Interviewer: How does an antibody grip a site where greasy side chains sit right beside charged and polar ones? That is the problem posed by this WYL domain-containing protein from Erythrobacteraceae.

The target sequence is: MQHQSSFEFVQAVLGEAMRERTMVSATYNSSPLKLAPHQIVLRNNAFYLGAVNPNKSRRVDEDPALGYFKIDGLSEIALTGENFEPIPAEACAPVREGDQVIVALD

The starting antibody Fv is: VH: QVQLQQSGPRLVRPSQTLSLTCAISGDSITSFLNSWNWIRQSPSRGLEWLGYTQYIGNTQNDYAVSVKSRITVNPDTSRNQFTLQLNSVTPEDTALYYCARVDNAGIFKYWGQGTLVTVSS VL: QSALTQPASVSGSPGQSITISCTGTSSDSRTLGFGSWYQQHPDKAPKVLLYYVKPDSSGVSSRFSGSKSGNTASLTISGLQAEDQADYHCSSLTSDGHTVFGGGTKLTVL

Predicted structure:
């Protein structure tokens, strides 16, 4: 059985991506995604990645926002060669009461 | 400021258990996304990662394949420290042992002072 | 035998540039970008020097810079100084979450 990436490895990829502002590729719920990592939060005793999915459909008047992805559901994570521009810090405020931001951009 | 202070015996006889302690100040052993690691260094093998303990809502441990059958790394949250136990040592386990904190990007940023452990009769 | 290969030694004269290589296996090529370079002076613990890859097409570089191509990471030290004489170690994180170190490179400043 092929071993999935460890939590330590996934967090290291995300840490590097946030430091360098580099997009990551990953598989989540059997779907390939390319994400712009902005933060790691502790939510309900689980770690989540707050990231922008640039391929998410939006209405013209809708501002970009973070989606939240359970970290232990991310597989085959890798750095890409593509950089991203962060959304404004005020748009990264916790969306749920009780979220604890553990790592954030800058 | 994070500081790691090592303690433990410097001479261990073959077949015994090597035990070292790393005391943490300036951070908590339960801080999220940091891991608490043991590394050793010898002229023949250079730097060799041995294993870690990490708190991510529960305790997670992992160990290098070369020592997995003999090693245990235990956290002690009440004393804010962690220990290395390496069973059944041989002279090939003679090395300079370090503890280190590894951050969320895999960086060994804070190191203990090192403990030279000699395994001999 | 280390999974990361470094030259055993390199040397250079003050003011020159030198490069230390660190080569991994192809099975870990996508993980090599998370490694770091560590400088170790005699009788001291290793000290993190810099991360492998620096995206610097327009930025200011220190005397220490890193790059990666394929399975090889490189540390370049420019403007070599006497205090740069030390051992240099590369590291990488495998997908299993294990850390591997290169065998180390002794840099001699002539």
């Amino acid at each position: 059985m092929q071993h999935q990436s460890s939590f330590e490895f996934v967090q290291a990829v995300l840490g590097e991506a946030m430091r360098e502002r580099t997009m990551v590729s990953a598989t989540y719920n059997s779907s390939p995604l390319k994400l712009a990592p902005h933060q790691i939060v502790l939510r309900n005793n689980a770690f989540y990645l707050g990231a922008v999915n640039p391929n998410k459909s939006r209405r013209v008047d809708e501002d970009p926002a973070l989606g939240y992805f359970k970290i232990d559901g991310l597989s085959e994570i890798a750095l890409t060669g593509e950089n991203f521009e962060p959304i404004p810090a005020e748009a990264c405020a916790p969306v749920r009461e009780g979220d604890q931001v553990i790592v954030a951009l800058d | 400021q994070v500081q790691l202070q090592q303690s433990g015996p410097r001479l261990v006889r073959p077949s015994q258990t090597l035990s070292l302690t790393c005391a943490i100040s300036g951070d908590s052993i339960t801080s999220f996304l940091n891991s608490w690691n043991w590394i050793r260094q010898s002229p023949s093998r250079g730097l060799e990662w041995l294993g870690y303990t990490q708190y991510i809502g529960n305790t997670q441990n992992d160990y290098a394949v070369s020592v997995k059958s003999r090693i245990t790394v235990n956290p002690d949250t009440s004393r804010n420290q962690f220990t290395l136990q390496l069973n059944s040592v041989t002279p090939e386990d003679t090395a300079l042992y370090y503890c280190a904190r590894v951050d969320n990007a895999g960086i060994f940023k804070y190191w203990g002072q090192g403990t030279l452990v000699t395994v001999s009769s | 035998q280390s999974a990361l290969t470094q030259p055993a030694s390199v040397s250079g004269s003050p003011g020159q540039s030198i490069t230390i290589s660190c080569t991994g296996t192809s099975s870990d090529s996508r993980t090599l970008g998370f490694g770091s370079w560590y400088q170790q002076h005699p009788d001291k613990a290793p000290k993190v020097l810099l991360y492998y890859v620096k995206p610097d097409s327009s930025g200011v570089s220190s005397r220490f810079s890193g790059s990666k191509s394929g399975n090889t990471a490189s540390l370049t030290i420019s403007g070599l100084q006497a205090e740069d004489q030390a051992d240099y170690h590369c590291s990488s994180l495998t997908s299993d979450g294990h850390t591997v170190f290169g065998g180390g490179t002794k840099l001699t400043v002539l």

Designer: It has to cover the nonpolar surface while leaving polar groups a partner or access to water. Every structure here is computed, and every outcome rests on a predicted interface score, unconfirmed by experiment. Binder residues carry HC or LC for the heavy or light chain, and unprefixed residues are the target's. Numbering is sequential along each chain.

Interviewer: What happens with HC F32Y, HC Q54R and HC V102L, one in each heavy-chain loop?

Designer: The mutant is level by the score, so the starting design stays. HC R54 trades hydrogen bonds to E8 and Q11 for an E8 salt bridge and packing against F7 and E8. HC Y32 loses I102, its neighbour HC L33 loses several nonpolar contacts, and HC 102 still only grazes E8. Gains and losses may cancel.

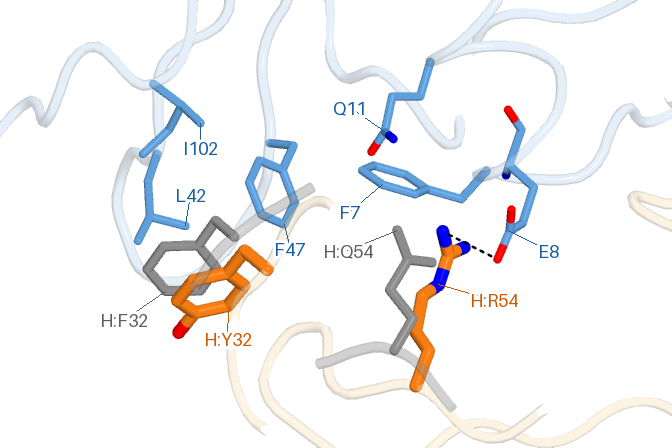
HC F32Y and HC Q54R near E8, Q11, F47 and I102, with old side chains gray, new ones orange and target residues blue. The close-ups each come from a single predicted structure, whose polar contacts are dashed; a bond that most other predictions lack is treated as absent in the text.

Interviewer: And LC P55D with LC S95R?

Designer: This pair is superior by the score and is carried forward. In CDR-L3, LC R95 keeps serine's contacts with S6 and F9 and adds hydrogen bonds to S5, S6 and the I77 backbone. LC 55, in CDR-L2, makes no lasting contact either way. A longer side chain may fill the space beside F9 better, though neither swap is isolated.

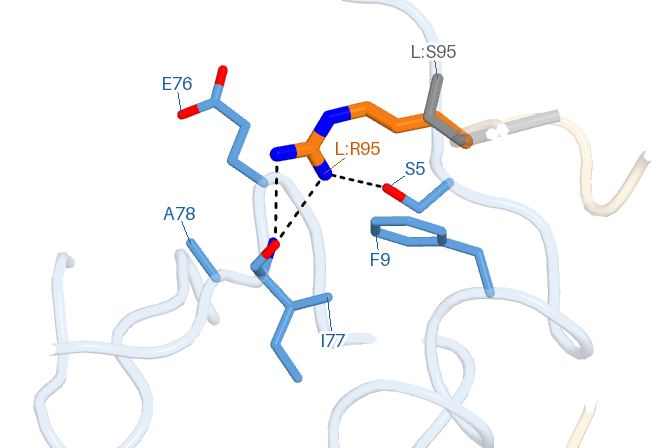
LC S95R beside S5, F9 and I77.

Interviewer: What about HC Y52H, LC R95G and LC D96I?

Designer: Together they are expected to hurt, and are dropped. HC Y52, in CDR-H2, rests against E8, while LC R95 and LC D96 hydrogen-bond to the target's N-terminal stretch. The mutant cannot be placed reliably, so its contacts are unknown.

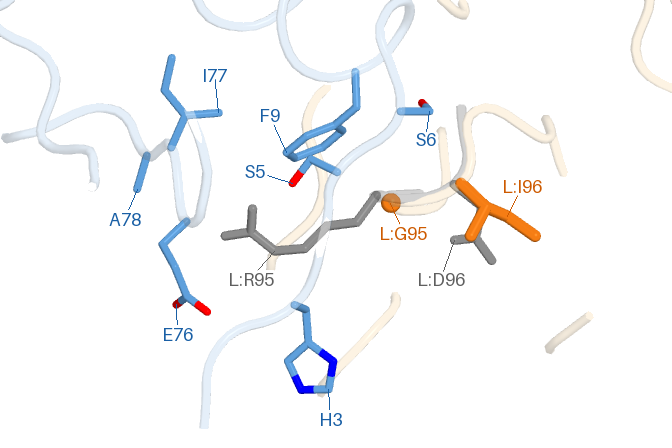
LC R95G and LC D96I near H3, S5, S6 and F9.

Interviewer: How does LC D55R fare alone?

Designer: It makes no real difference and is not kept. Arginine reaches the target where aspartate does not, lying against R19, but repulsion between the positive charges may offset that contact.

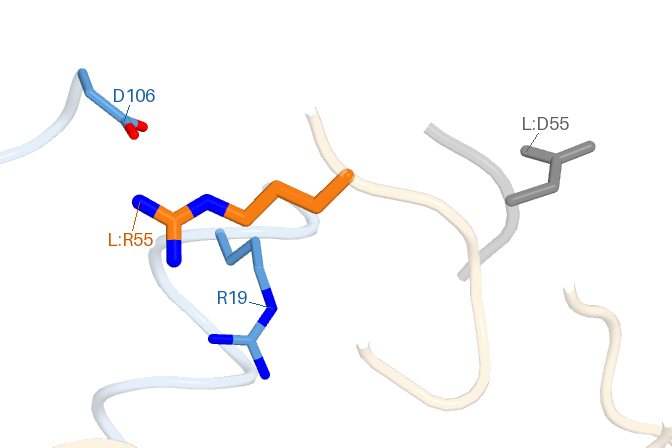
LC D55R near R19 and D106, with the old binder laid onto the new pose.

Interviewer: And LC D55R together with HC F32L and LC L32M?

Designer: That combination is expected to help and becomes the best design so far. LC R55, still beside R19, now forms salt bridges with E16 and E20. HC L32 keeps F47 and I102 but gives up L42, and LC 32, in CDR-L1, has no stable contact before or after. The salt bridges may contribute, but no single swap earns the credit.

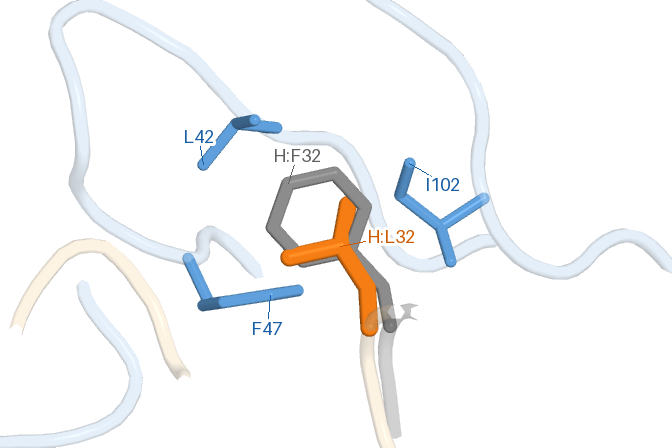
HC F32L beside L42, F47 and I102.

Interviewer: What does HC I56R do in CDR-H2?

Designer: By the score it is superior, so it stays. Arginine lies against F7 and F47 as isoleucine does, something its long hydrocarbon stem allows. Meanwhile HC S35 and HC Q54 lose their hydrogen bonds to E8. These contacts do not explain the gain.

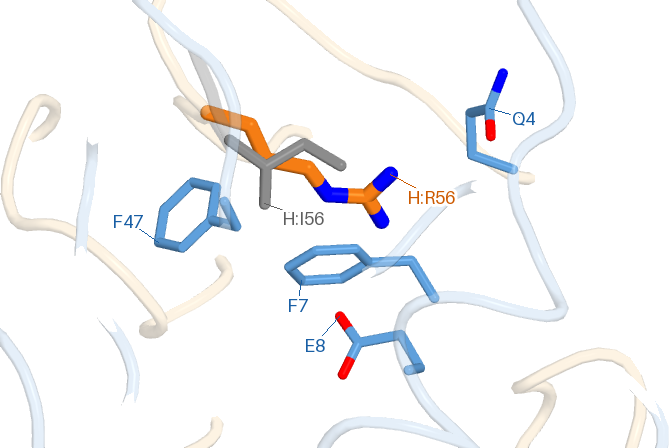
HC I56R among F7, E8 and F47.

Interviewer: How about HC L33K with LC L93V?

Designer: The mutant is far inferior by the score and is discarded. HC L33, in CDR-H1, nestles among F7, Q11, F47 and I102, and LC L93 touches F9. No trustworthy pose emerges. Putting a charge in that largely greasy patch is plausibly costly, but shortening LC 93 could matter too.

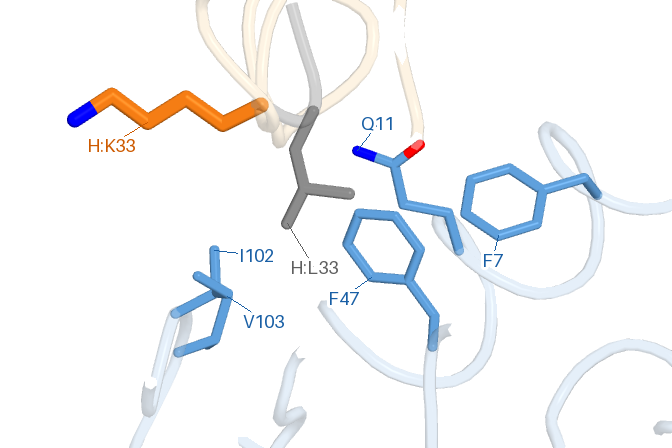
HC L33K near F7, Q11, F47 and I102, with the mutant laid onto the earlier design's pose.

Interviewer: And HC R56Q with LC R95F?

Designer: They are expected to hurt badly, so both arginines remain. HC R56 covers F7 and F47, and LC R95 covers F9, so separate aromatic contacts are altered at once. The new pose is too uncertain to say which matters more.

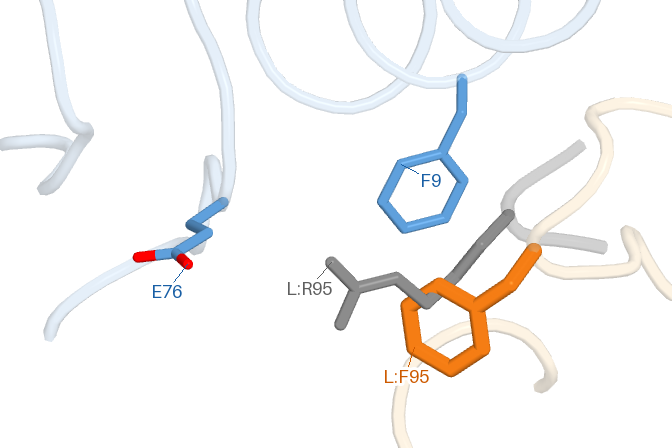
LC R95F near F9 and E76, overlaid on the earlier design's pose.

Interviewer: What comes of HC L33N with HC N61L?

Designer: A far inferior mutant by the score, which is set aside. It has no dependable pose. HC N61, in CDR-H2, has no regular target contact to lose, so suspicion falls on the polar replacement for HC L33, though that is an inference.

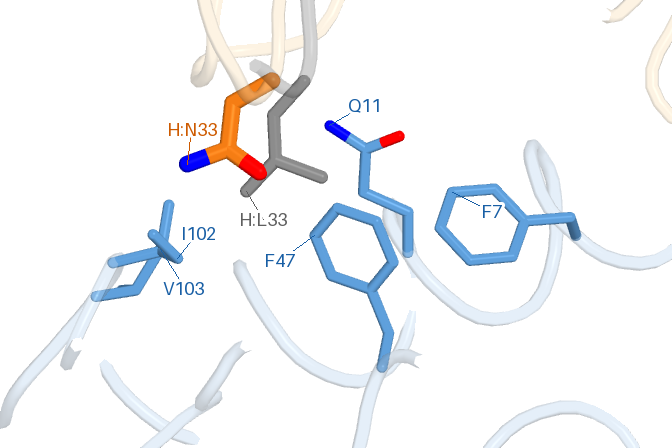
HC L33N near F7, Q11, F47 and I102, overlaid on the earlier design's pose.

Interviewer: What about LC F34I, in CDR-L1?

Designer: This swap is expected to help and joins the best design so far. Phenylalanine touches F9, A12 and V13, whereas isoleucine sits further along the helix, on V13 and E16. LC R55 also gains packing and a backbone hydrogen bond with E20, while nearing the like-charged R21. A compact, branched side chain may let the light chain settle better.

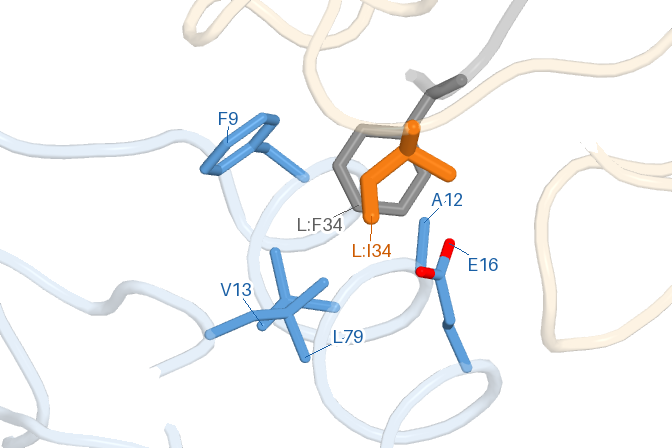
LC F34I beside F9, A12, V13 and E16.

Interviewer: And LC I34M at the same position?

Designer: Methionine is inferior by the score, so isoleucine stays. The contacts with V13 and E16 vanish, and LC R55 loses its new hold on E20. LC M32 picks up F9, A12 and V13, apparently without making up the loss.

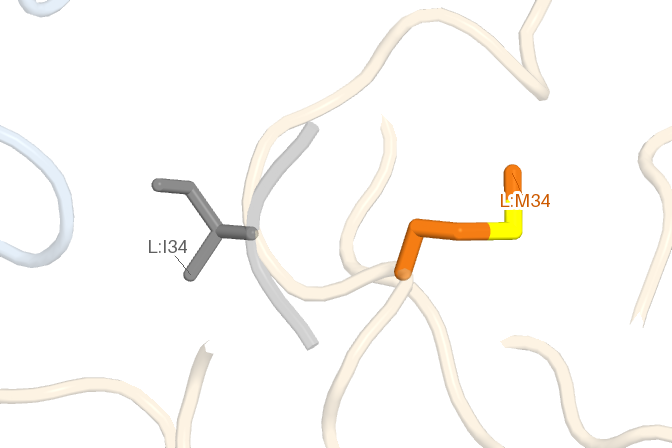
LC I34M, with the old binder laid onto the new pose and no target residue close enough to draw.

Interviewer: How do HC S35T, HC Q54Y and HC D103S fare?

Designer: The trio is expected to hurt and is left behind. HC Y54 loses glutamine's hydrogen bond to Q11, HC S103 loses a faint contact with the same residue, and HC T35 merely brushes E8. HC R56, by now salt-bridged to E8, switches to D72. Poorer polar pairing along the helix may be responsible.

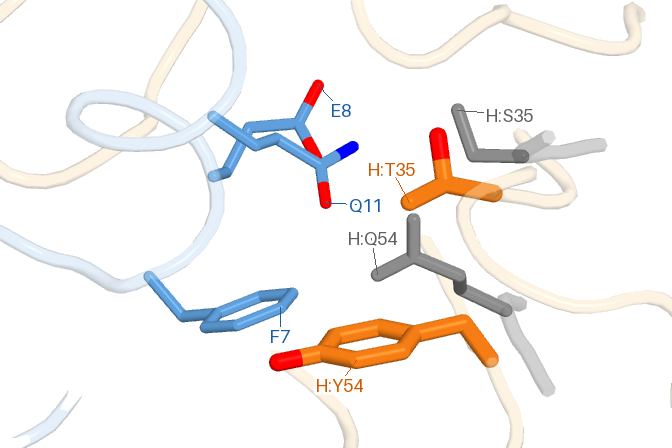
HC Q54Y and HC S35T near F7, E8 and Q11.

Interviewer: What does HC G106P do in CDR-H3?

Designer: The score hardly moves, and glycine is retained. Proline rests on A12, which glycine only skims, but HC A105 comes away from G15. It looks like an even trade.

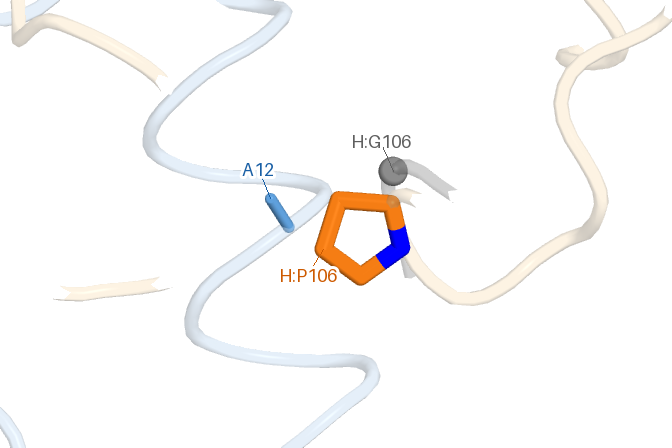
HC G106P beside A12.

Interviewer: And HC R56W with LC R95S?

Designer: By the score, this mutant is far inferior, and neither swap is kept. HC W56 holds F47 but loses F7 and the E8 salt bridge, and HC Y52 loses its hydrogen bond to E8. LC S95 keeps F9 and the backbone pairing with S6, exchanging S5 for H3. Either swap could contribute.

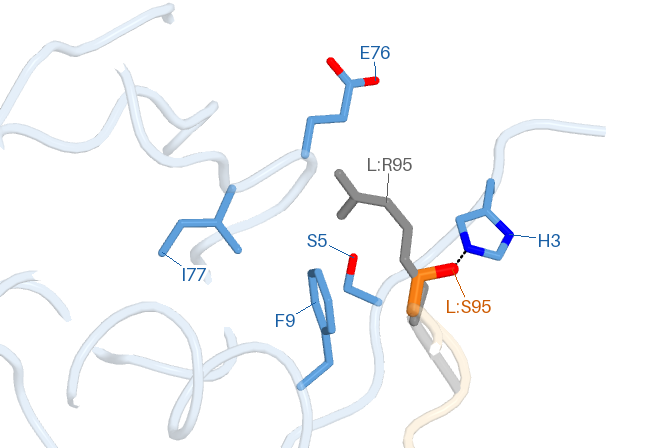
LC R95S near H3, S5 and F9.

Interviewer: What about HC A105R?

Designer: That single swap is expected to hurt greatly, so alanine stays. Its methyl sits against G15, where the helix has no side chain and allows a close approach. The mutant has no credible pose; arginine probably cannot fit there.

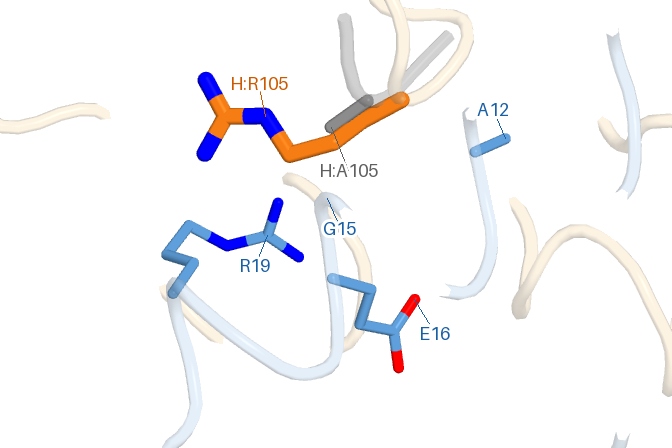
HC A105R near A12, G15, E16 and R19, overlaid on the earlier design's pose.

Interviewer: How about HC L32I, LC D56N and LC G97L?

Designer: They are far inferior by the score and are dropped. Beforehand, HC L32 touches I102, LC D56 grazes E20, and the LC G97 backbone hydrogen-bonds to S6. Leucine might distort that turn of CDR-L3, but with combined swaps and no reliable placement, the cause is open.

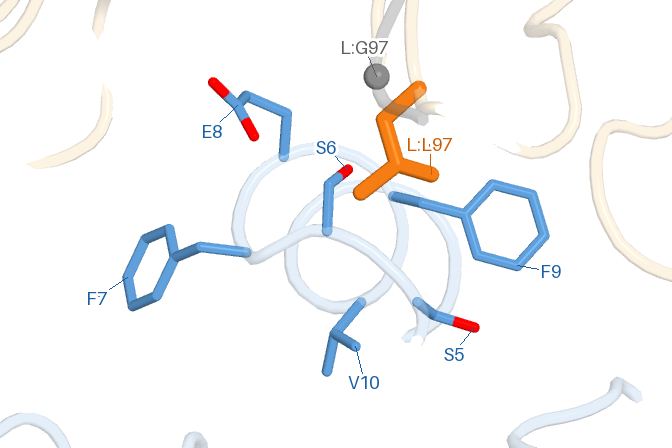
LC G97L near S5, S6 and F9, overlaid on the earlier design's pose.

Interviewer: And LC R95L?

Designer: It comes out about even, so arginine remains. Leucine loses the S5 hydrogen bond but keeps F9 and the backbone bonds to S6, and adds H3, while LC I34 gains L79. Positive charge therefore seems dispensable here.

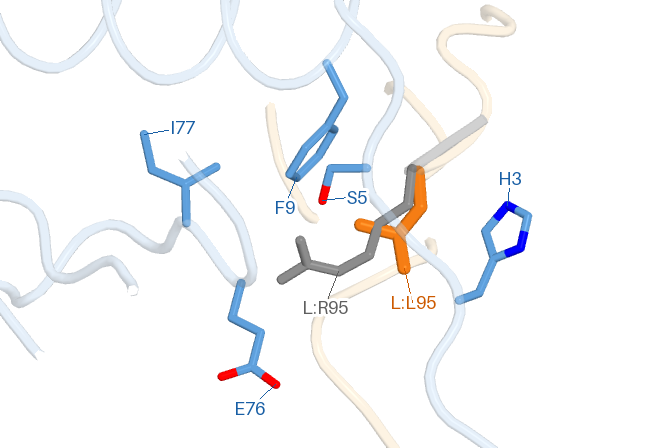
LC R95L near H3, S5 and F9.

Interviewer: Which design is best overall?

Designer: The one carrying HC F32L, HC I56R, LC L32M, LC F34I, LC P55R and LC S95R. It is far superior to the start by the score, with a moderately confident predicted interface.

Its sequence is: VH: QVQLQQSGPRLVRPSQTLSLTCAISGDSITSLLNSWNWIRQSPSRGLEWLGYTQYRGNTQNDYAVSVKSRITVNPDTSRNQFTLQLNSVTPEDTALYYCARVDNAGIFKYWGQGTLVTVSS VL: QSALTQPASVSGSPGQSITISCTGTSSDSRTMGIGSWYQQHPDKAPKVLLYYVKRDSSGVSSRFSGSKSGNTASLTISGLQAEDQADYHCSSLTRDGHTVFGGGTKLTVL

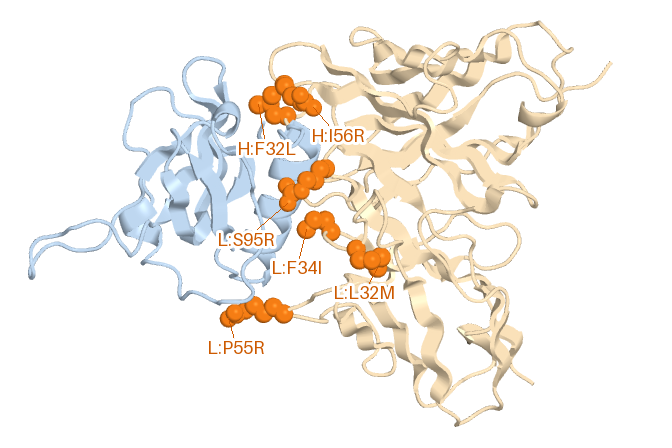
The final complex, with the target pale blue, the binder pale orange and side chains that differ from the start as orange spheres.

Interviewer: So what does this target want from a binder?

Designer: The predictions favor nonpolar cover for F7, F47 and I102, supplied by leucines at HC 32 and HC 33 and by arginine at HC 56, which also pairs with E8. Beside that patch, HC Y52 hydrogen-bonds to E8, and HC Q54 and HC N104 to Q11. Along the helix they favor a close fit: small alanine at HC 105 against G15, and branched isoleucine at LC 34 against V13 and E16. LC R55 reaches E20, though it shows no benefit alone. In CDR-L3, they favor LC L93 and arginine or leucine at LC 95 against F9, with the backbone of LC 95 to 97 holding S6.

The clearest things to avoid are arginine at HC 105 and methionine at LC 34. Polar residues at HC 33, replacing HC R56 and adding bulk at LC 97 also look risky, though that evidence comes only from combined swaps.